# Minibinder variants against FlgC

The target is the bacterial flagellar basal-body rod protein FlgC.

Target sequence: MDLMTAMKISSSGMSLQRTRMNVISSNLANINTTRTPEGGPYQKKMVVASAVPVAEGGFGQALDGAIREAQVVEIKSDKSQPKMVFDPSHPDADENGYVAMPNVNVMEEMLDMVNASRSFEANATAVNTAKTMAQRALEIGQR

Starting binder sequence: MTIEERLELVLQLLKKALETLPKMQEELKHEPEGKQAAKRREIKRQKEAIKAVKEEIEVIKSML

Modelled complex:
Amino acid sequence: MDLMTAMKISSSGMSLQRTRMNVISSNLANINTTRTPEGGPYQKKMVVASAVPVAEGGFGQALDGAIREAQVVEIKSDKSQPKMVFDPSHPDADENGYVAMPNVNVMEEMLDMVNASRSFEANATAVNTAKTMAQRALEIGQR
Amino acid sequence: MTIEERLELVLQLLKKALETLPKMQEELKHEPEGKQAAKRREIKRQKEAIKAVKEEIEVIKSML
């Protein structure tokens, strides 16, 4: 695996994790959003990603279809049932005193954020390492 | 995303989690006995998640 392919794999991982962190942030910002323009409470967003073969950079690298990079396939809404909370004083409470709240779980979002942050840093470290090795190789050639 | 932006996101997450935990503990006091075990597990997982978030904050701070 050459340095450019390693940087591409790590950079795609950074992009995926940045997208995850942004989606988690949106979910938390809307955790109490009981009305949306589409009707009803905010629906939790999820990132769908897959490992895809690295795009061909040359004939030799194309034959190693085992090398994969992360790619965001879509951001989808979780259609699961909203969380019903008893709060009769809430302006959106139904006739039984229940409010339909977003299906966002703070604990799950916390753990997902930590995982995304750690993965982002791991990928950033890998990019910086590859960059440093490329710079050292350039300095040797300049001697 | 900058180190400062990432720190801000994780700090906002910690703030929300710390606000939520005492509410969960109060809810446990009023939870029917048949559901108390599930609620205690949820609170334990929240405490573990708070610990993980605090550890991540310290890691991010070390990069500043």

All structures and binding outcomes here are predicted by computation, and none has been measured.

## L9Q and K16V

Would L9Q and K16V, both in the binder's first helix, be worth keeping? Yes, predicted binding improves greatly. Gln9 retains the leucine's contact with target Met21, and its amide adds a hydrogen bond to target Asn22. Val16 lies against target Ile31, whereas the lysine met target Val106. The mutations arrive together, so neither can take sole credit. This candidate becomes the reference, the best design so far, on which further mutations are made and judged.

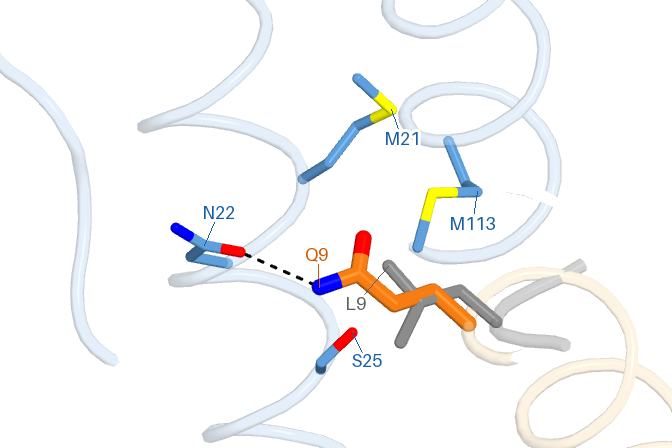
L9Q, with the old side chain gray, the new one orange, and target Met21, Asn22, Ser25 and Met113 blue. Here and below, any dashes link polar atoms that lie close in one sampled model; only those that persist from model to model count as bonds in the text.

## A49I

Is A49I, in the second helix, a gain, a loss or a wash? A large predicted loss. Ala49 nestles against target Met110 and Leu111, while isoleucine meets Met107 and Met110. New contacts form elsewhere, but binder Met1, Gln9 and Val10 lose theirs with target Phe120, Met21 and Met113, respectively. The bulkier side chain may shift how the whole binder sits.

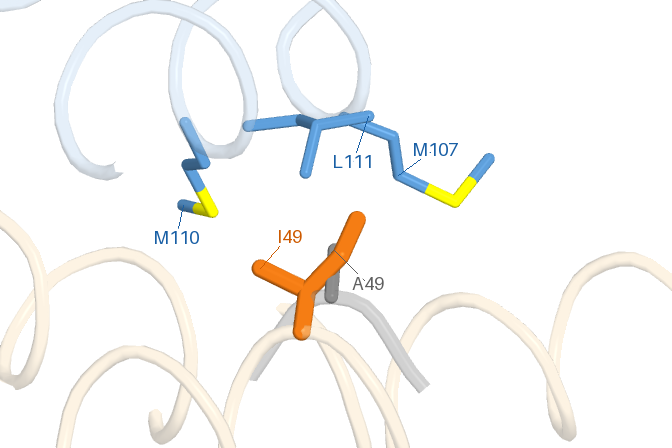
A49I beside target Met107, Met110 and Leu111.

## E56Q

Is E56Q likely to hurt the interaction? Yes, it is predicted to hurt badly. Glu56, in the second helix, forms a hydrogen bond to target Ser117 and a salt bridge with target Arg118. Glutamine hydrogen-bonds to both but cannot form the salt bridge, which suggests that the negative charge matters.

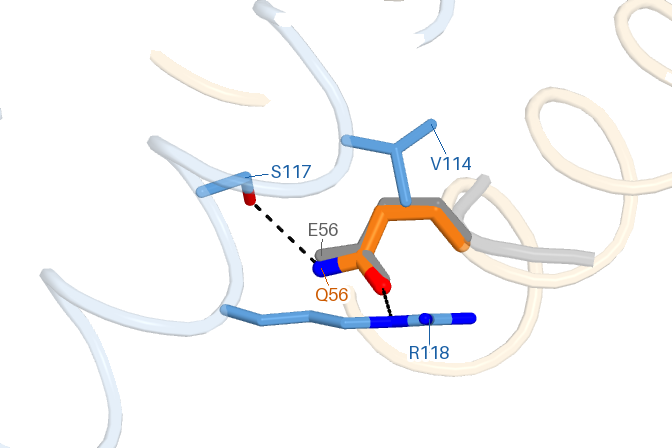
E56Q with target Val114, Ser117 and Arg118.

## Q9V and A49W

Do Q9V and A49W give better affinity than the reference has? No, predicted affinity is far poorer. The candidate cannot be placed reliably on the target, so its contacts are unknown. Valine cannot make Gln9's hydrogen bond to target Asn22, and tryptophan may crowd target Met110 and Leu111. Either or both could be responsible.

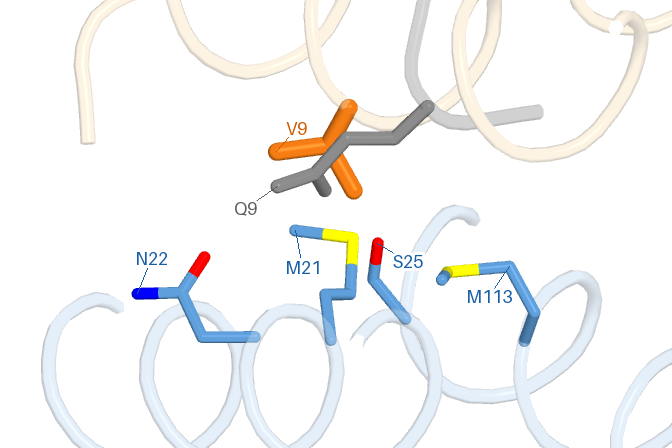
Q9V with target Met21, Asn22, Ser25 and Met113.

## A49F

With A49F, is binding tightened or loosened? Loosened sharply, according to the prediction. No dependable bound arrangement emerges, this time from a single mutation. An aromatic ring probably cannot fit where Ala49 meets target Met110 and Leu111.

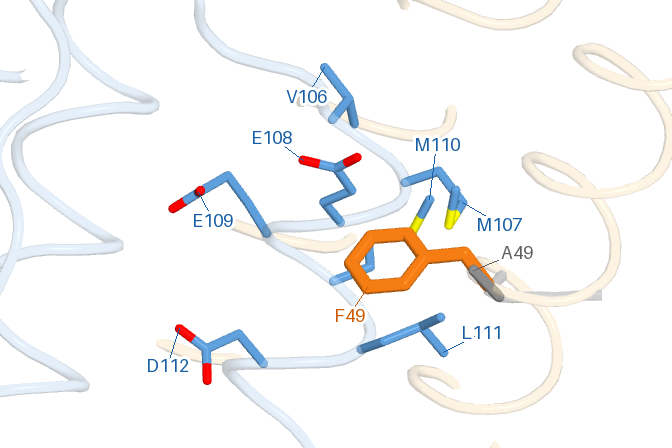
A49F laid onto the reference's pose, near target Met107, Met110 and Leu111.

## V16T and R45K

Would adopting V16T and R45K pay off? Not especially, as predicted binding barely changes. Val16 contacts target Ile31, while threonine only grazes target Leu28. In the second helix, Arg45 rests against target Met107, which lysine hardly reaches. The pair preserves rough shape at one site and charge at the other, perhaps explaining the tolerance. Neither mutation is kept.

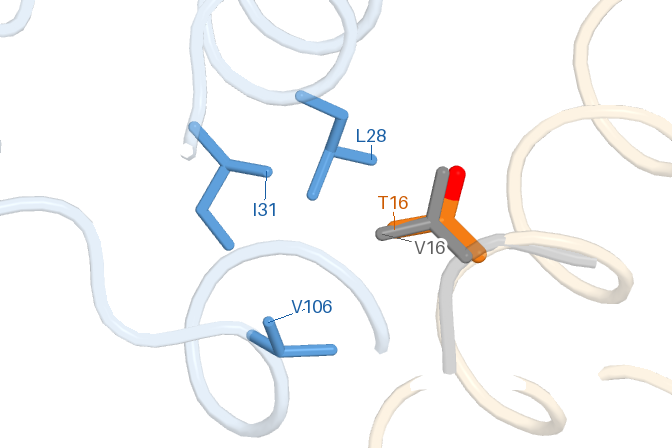
V16T near target Leu28, Ile31 and Val106.

## Q9Y

A quick check on Q9Y: gain, loss or wash? A heavy loss in predicted binding. Tyrosine keeps the glutamine's contact with target Met21 and hydrogen bond to Asn22, and also reaches target Ser25 and Met113. Binder Gln12 and Val16 gain contacts too. These contacts do not explain the loss, a reminder that a busier interface need not be a better one.

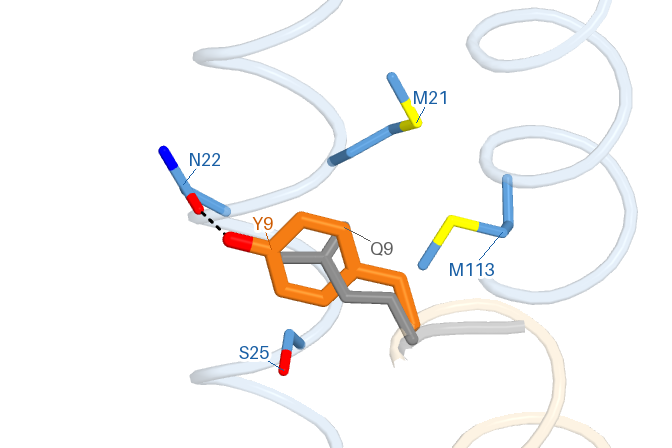
Q9Y among target Met21, Asn22, Ser25 and Met113.

## L13E and E42A

Are L13E and E42A likely to harm binding? Yes, the predicted harm is severe, and the binder's placement becomes uncertain. Leu13, in the first helix, sits among target Leu28, Met110 and Met113, while Glu42, in the second, only brushes target Asn105. Burying a charge in that hydrophobic patch is the likelier cause, though the pairing prevents a firm verdict.

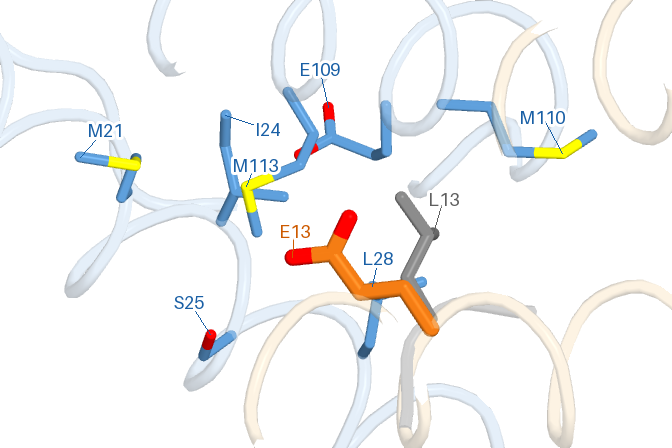
L13E laid onto the reference's pose, near target Leu28, Met110 and Met113.

## E27D

Does E27D improve on the reference's affinity? No, computed affinity is about equal. Neither glutamate nor the shorter aspartate makes a lasting target contact from this first-helix position, and the charge is unchanged. Glu27 stays.

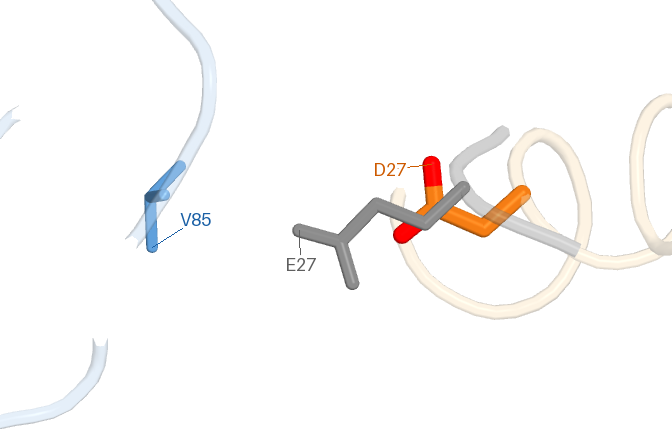
E27D shown with target Val85.

## A17G

Does A17G tighten or loosen binding? It tightens it in the prediction. Ala17, in the first helix, presses on target Met110, whereas glycine only skims Val106 and Met110. Binder Val16 gains contact with target Val106, while binder Met1 and Gln9 part from target Phe120 and Met21. Glycine usually costs helix stability, but removing the methyl group may let this helix settle more comfortably. The candidate becomes the reference.

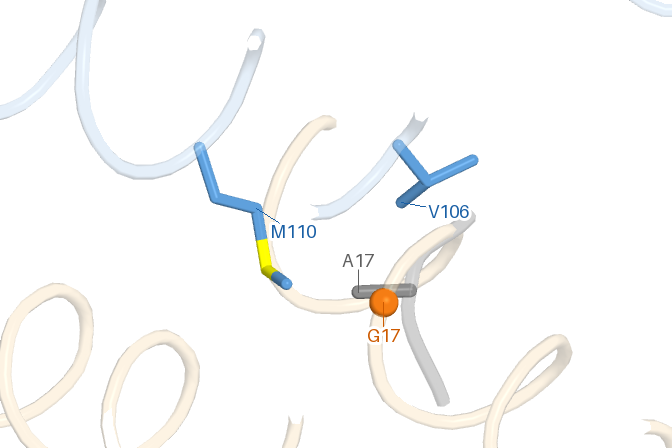
A17G beside target Val106 and Met110.

## Q46F and A49V

Are Q46F and A49V worth adopting? Not particularly, since modelled binding hardly moves. In the second helix, Gln46 touches target Met110, and phenylalanine extends this to Val106 and Met107. Val49 keeps the alanine's partners and adds target Met107. A modest enlargement at binder position 49 thus seems tolerable in this setting, although the two mutations could offset each other. The reference is unchanged.

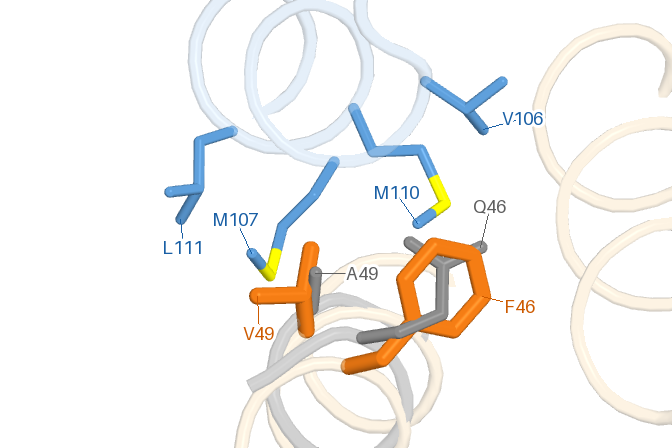
Q46F and A49V with target Val106, Met107, Met110 and Leu111.

## R6M

Gain, loss or wash for R6M? A large computed loss. Arg6, in the first helix, lies along target Met21 and Phe120 and forms a salt bridge with target Glu121. Methionine preserves that packing and touches target Ser117, but loses the bridge. Binder Glu56 also ends up near the like-charged target Glu121, so lost attraction and added repulsion may both contribute.

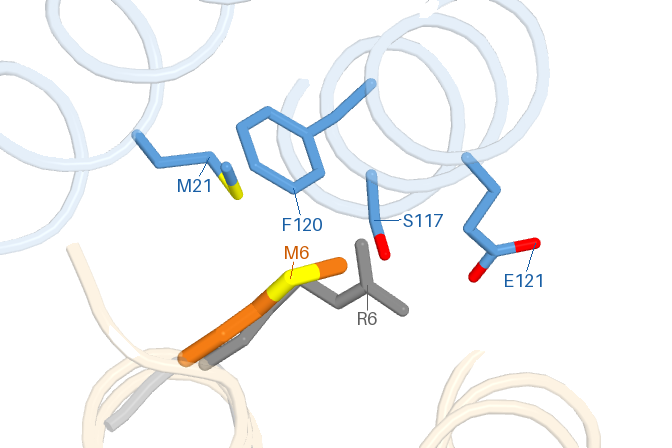
R6M with target Met21, Ser117, Phe120 and Glu121.

## Q9M

Should Q9M be expected to hurt? No, the predicted interaction stays about the same. In the current reference, Gln9 hydrogen-bonds to target Asn22 and touches Ser25. Methionine instead lies against target Met21 and Asn22, so flexible hydrophobic packing may make up for the missing bond. Gln9 is retained.

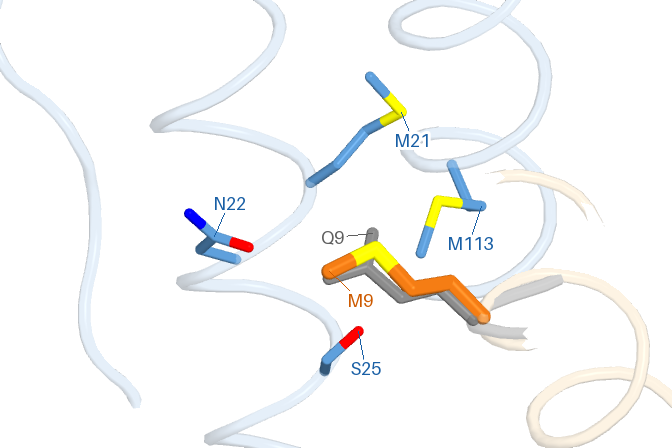
Q9M beside target Met21, Asn22, Ser25 and Met113.

## I50V

Does I50V offer better affinity than the reference? No, the two are predicted to be roughly level. Valine still reaches target Met110 from the second helix, though binder Gln46 loses its contact with that residue. The isoleucine's extra carbon appears dispensable, but with nothing gained, Ile50 stays.

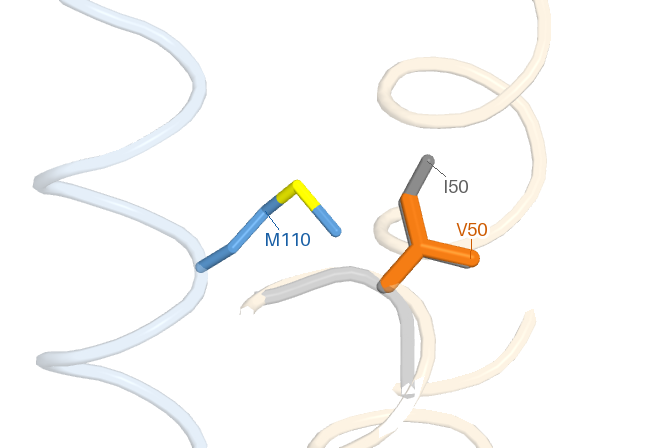
I50V next to target Met110.

## R6Y

Is binding tighter or looser with R6Y? Much looser, as modelled. The candidate has no trustworthy bound position from which to read contacts. Like methionine, tyrosine lacks the positive charge that pairs Arg6 with target Glu121, a plausible common cause of both losses.

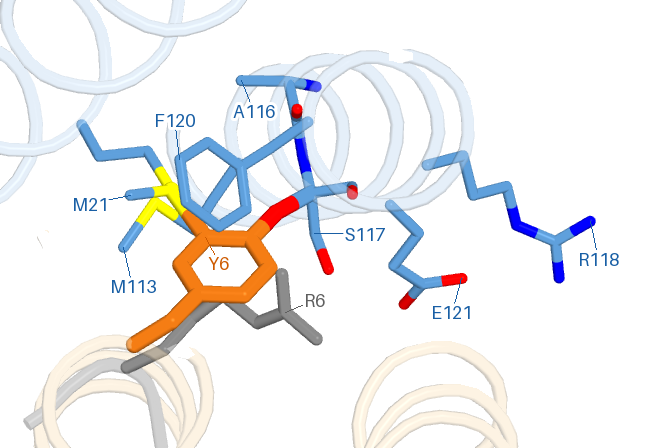
R6Y with target residues including Met21, Ser117, Phe120 and Glu121.

## E55K

Would E55K be worth keeping? Not really, as expected binding is little changed. Glu55, in the second helix, scarcely meets target Arg118, and lysine finds no consistent partner. Elsewhere, binder Gln46 gains a hydrogen bond to the backbone of target Met107, while binder Val53 loses contact with target Val114. Charge seems to matter little at this peripheral position, and the reference stands.

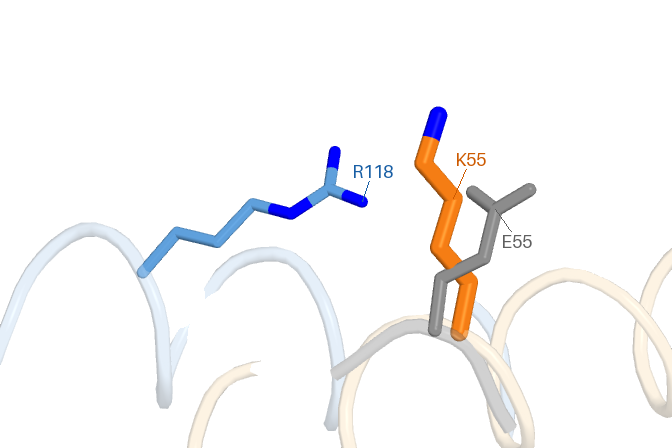
E55K near target Arg118.

## L13A

Is L13A a gain, a loss or a wash? A predicted gain. Leu13 contacts target Leu28, Glu109, Met110 and Met113, and alanine keeps only Met113. However, binder Met1 regains target Phe120, and binder Arg6 adds packing and a hydrogen bond with target Ser117. The smaller side chain may allow the start of the first helix to seat better. This mutation is kept.

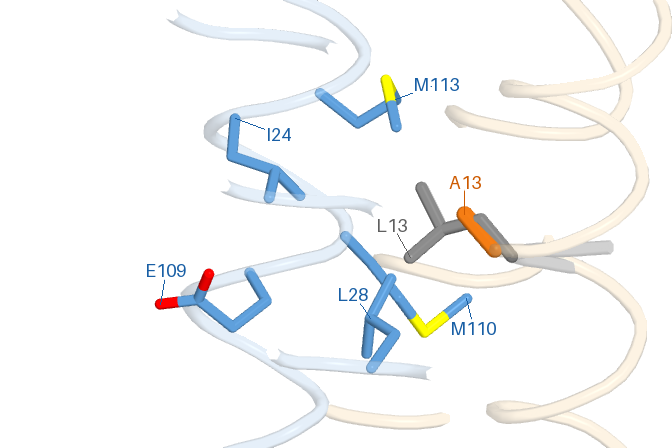
L13A among target Ile24, Leu28, Glu109, Met110 and Met113.

## The design with L9Q, L13A, K16V and A17G

The best design overall carries these four mutations and is predicted to bind far better than the start, with a confidently modelled interface.

Final sequence: MTIEERLEQVLQALKVGLETLPKMQEELKHEPEGKQAAKRREIKRQKEAIKAVKEEIEVIKSML

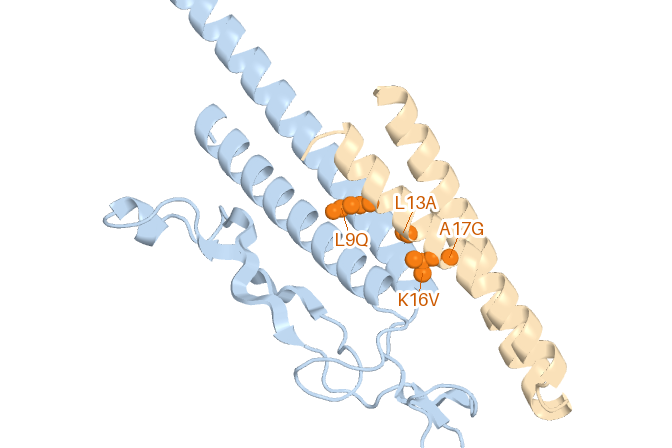
The final complex, with the target pale blue, the binder pale orange, and side chains that differ from the start as orange spheres.

## What FlgC wants from a binder

The predictions favor two charged anchors: binder Arg6 paired with target Glu121, and binder Glu56 paired with target Arg118. Every uncharged replacement tried at these positions is very costly. The hydrophobic contact comes largely from binder Val10, Ala13, Ala49, Ile50 and Val53, which cover target Met107, Met110, Leu111, Met113 and Val114.

Around this methionine-rich surface, the predictions favor small binder residues: alanine at 13, glycine at 17 and alanine at 49, where valine is tolerated alongside Q46F. Binder position 9 suits a flexible, unbranched glutamine or methionine near target Met21 and Asn22, and valine at 16 fits against target Leu28 and Val106.

The predictions argue against isoleucine or aromatic residues at binder position 49, tyrosine at 9 and, less certainly, a negative charge at 13. Overall, they favor preserving both salt bridges and leaving room for the target's hydrophobic side chains.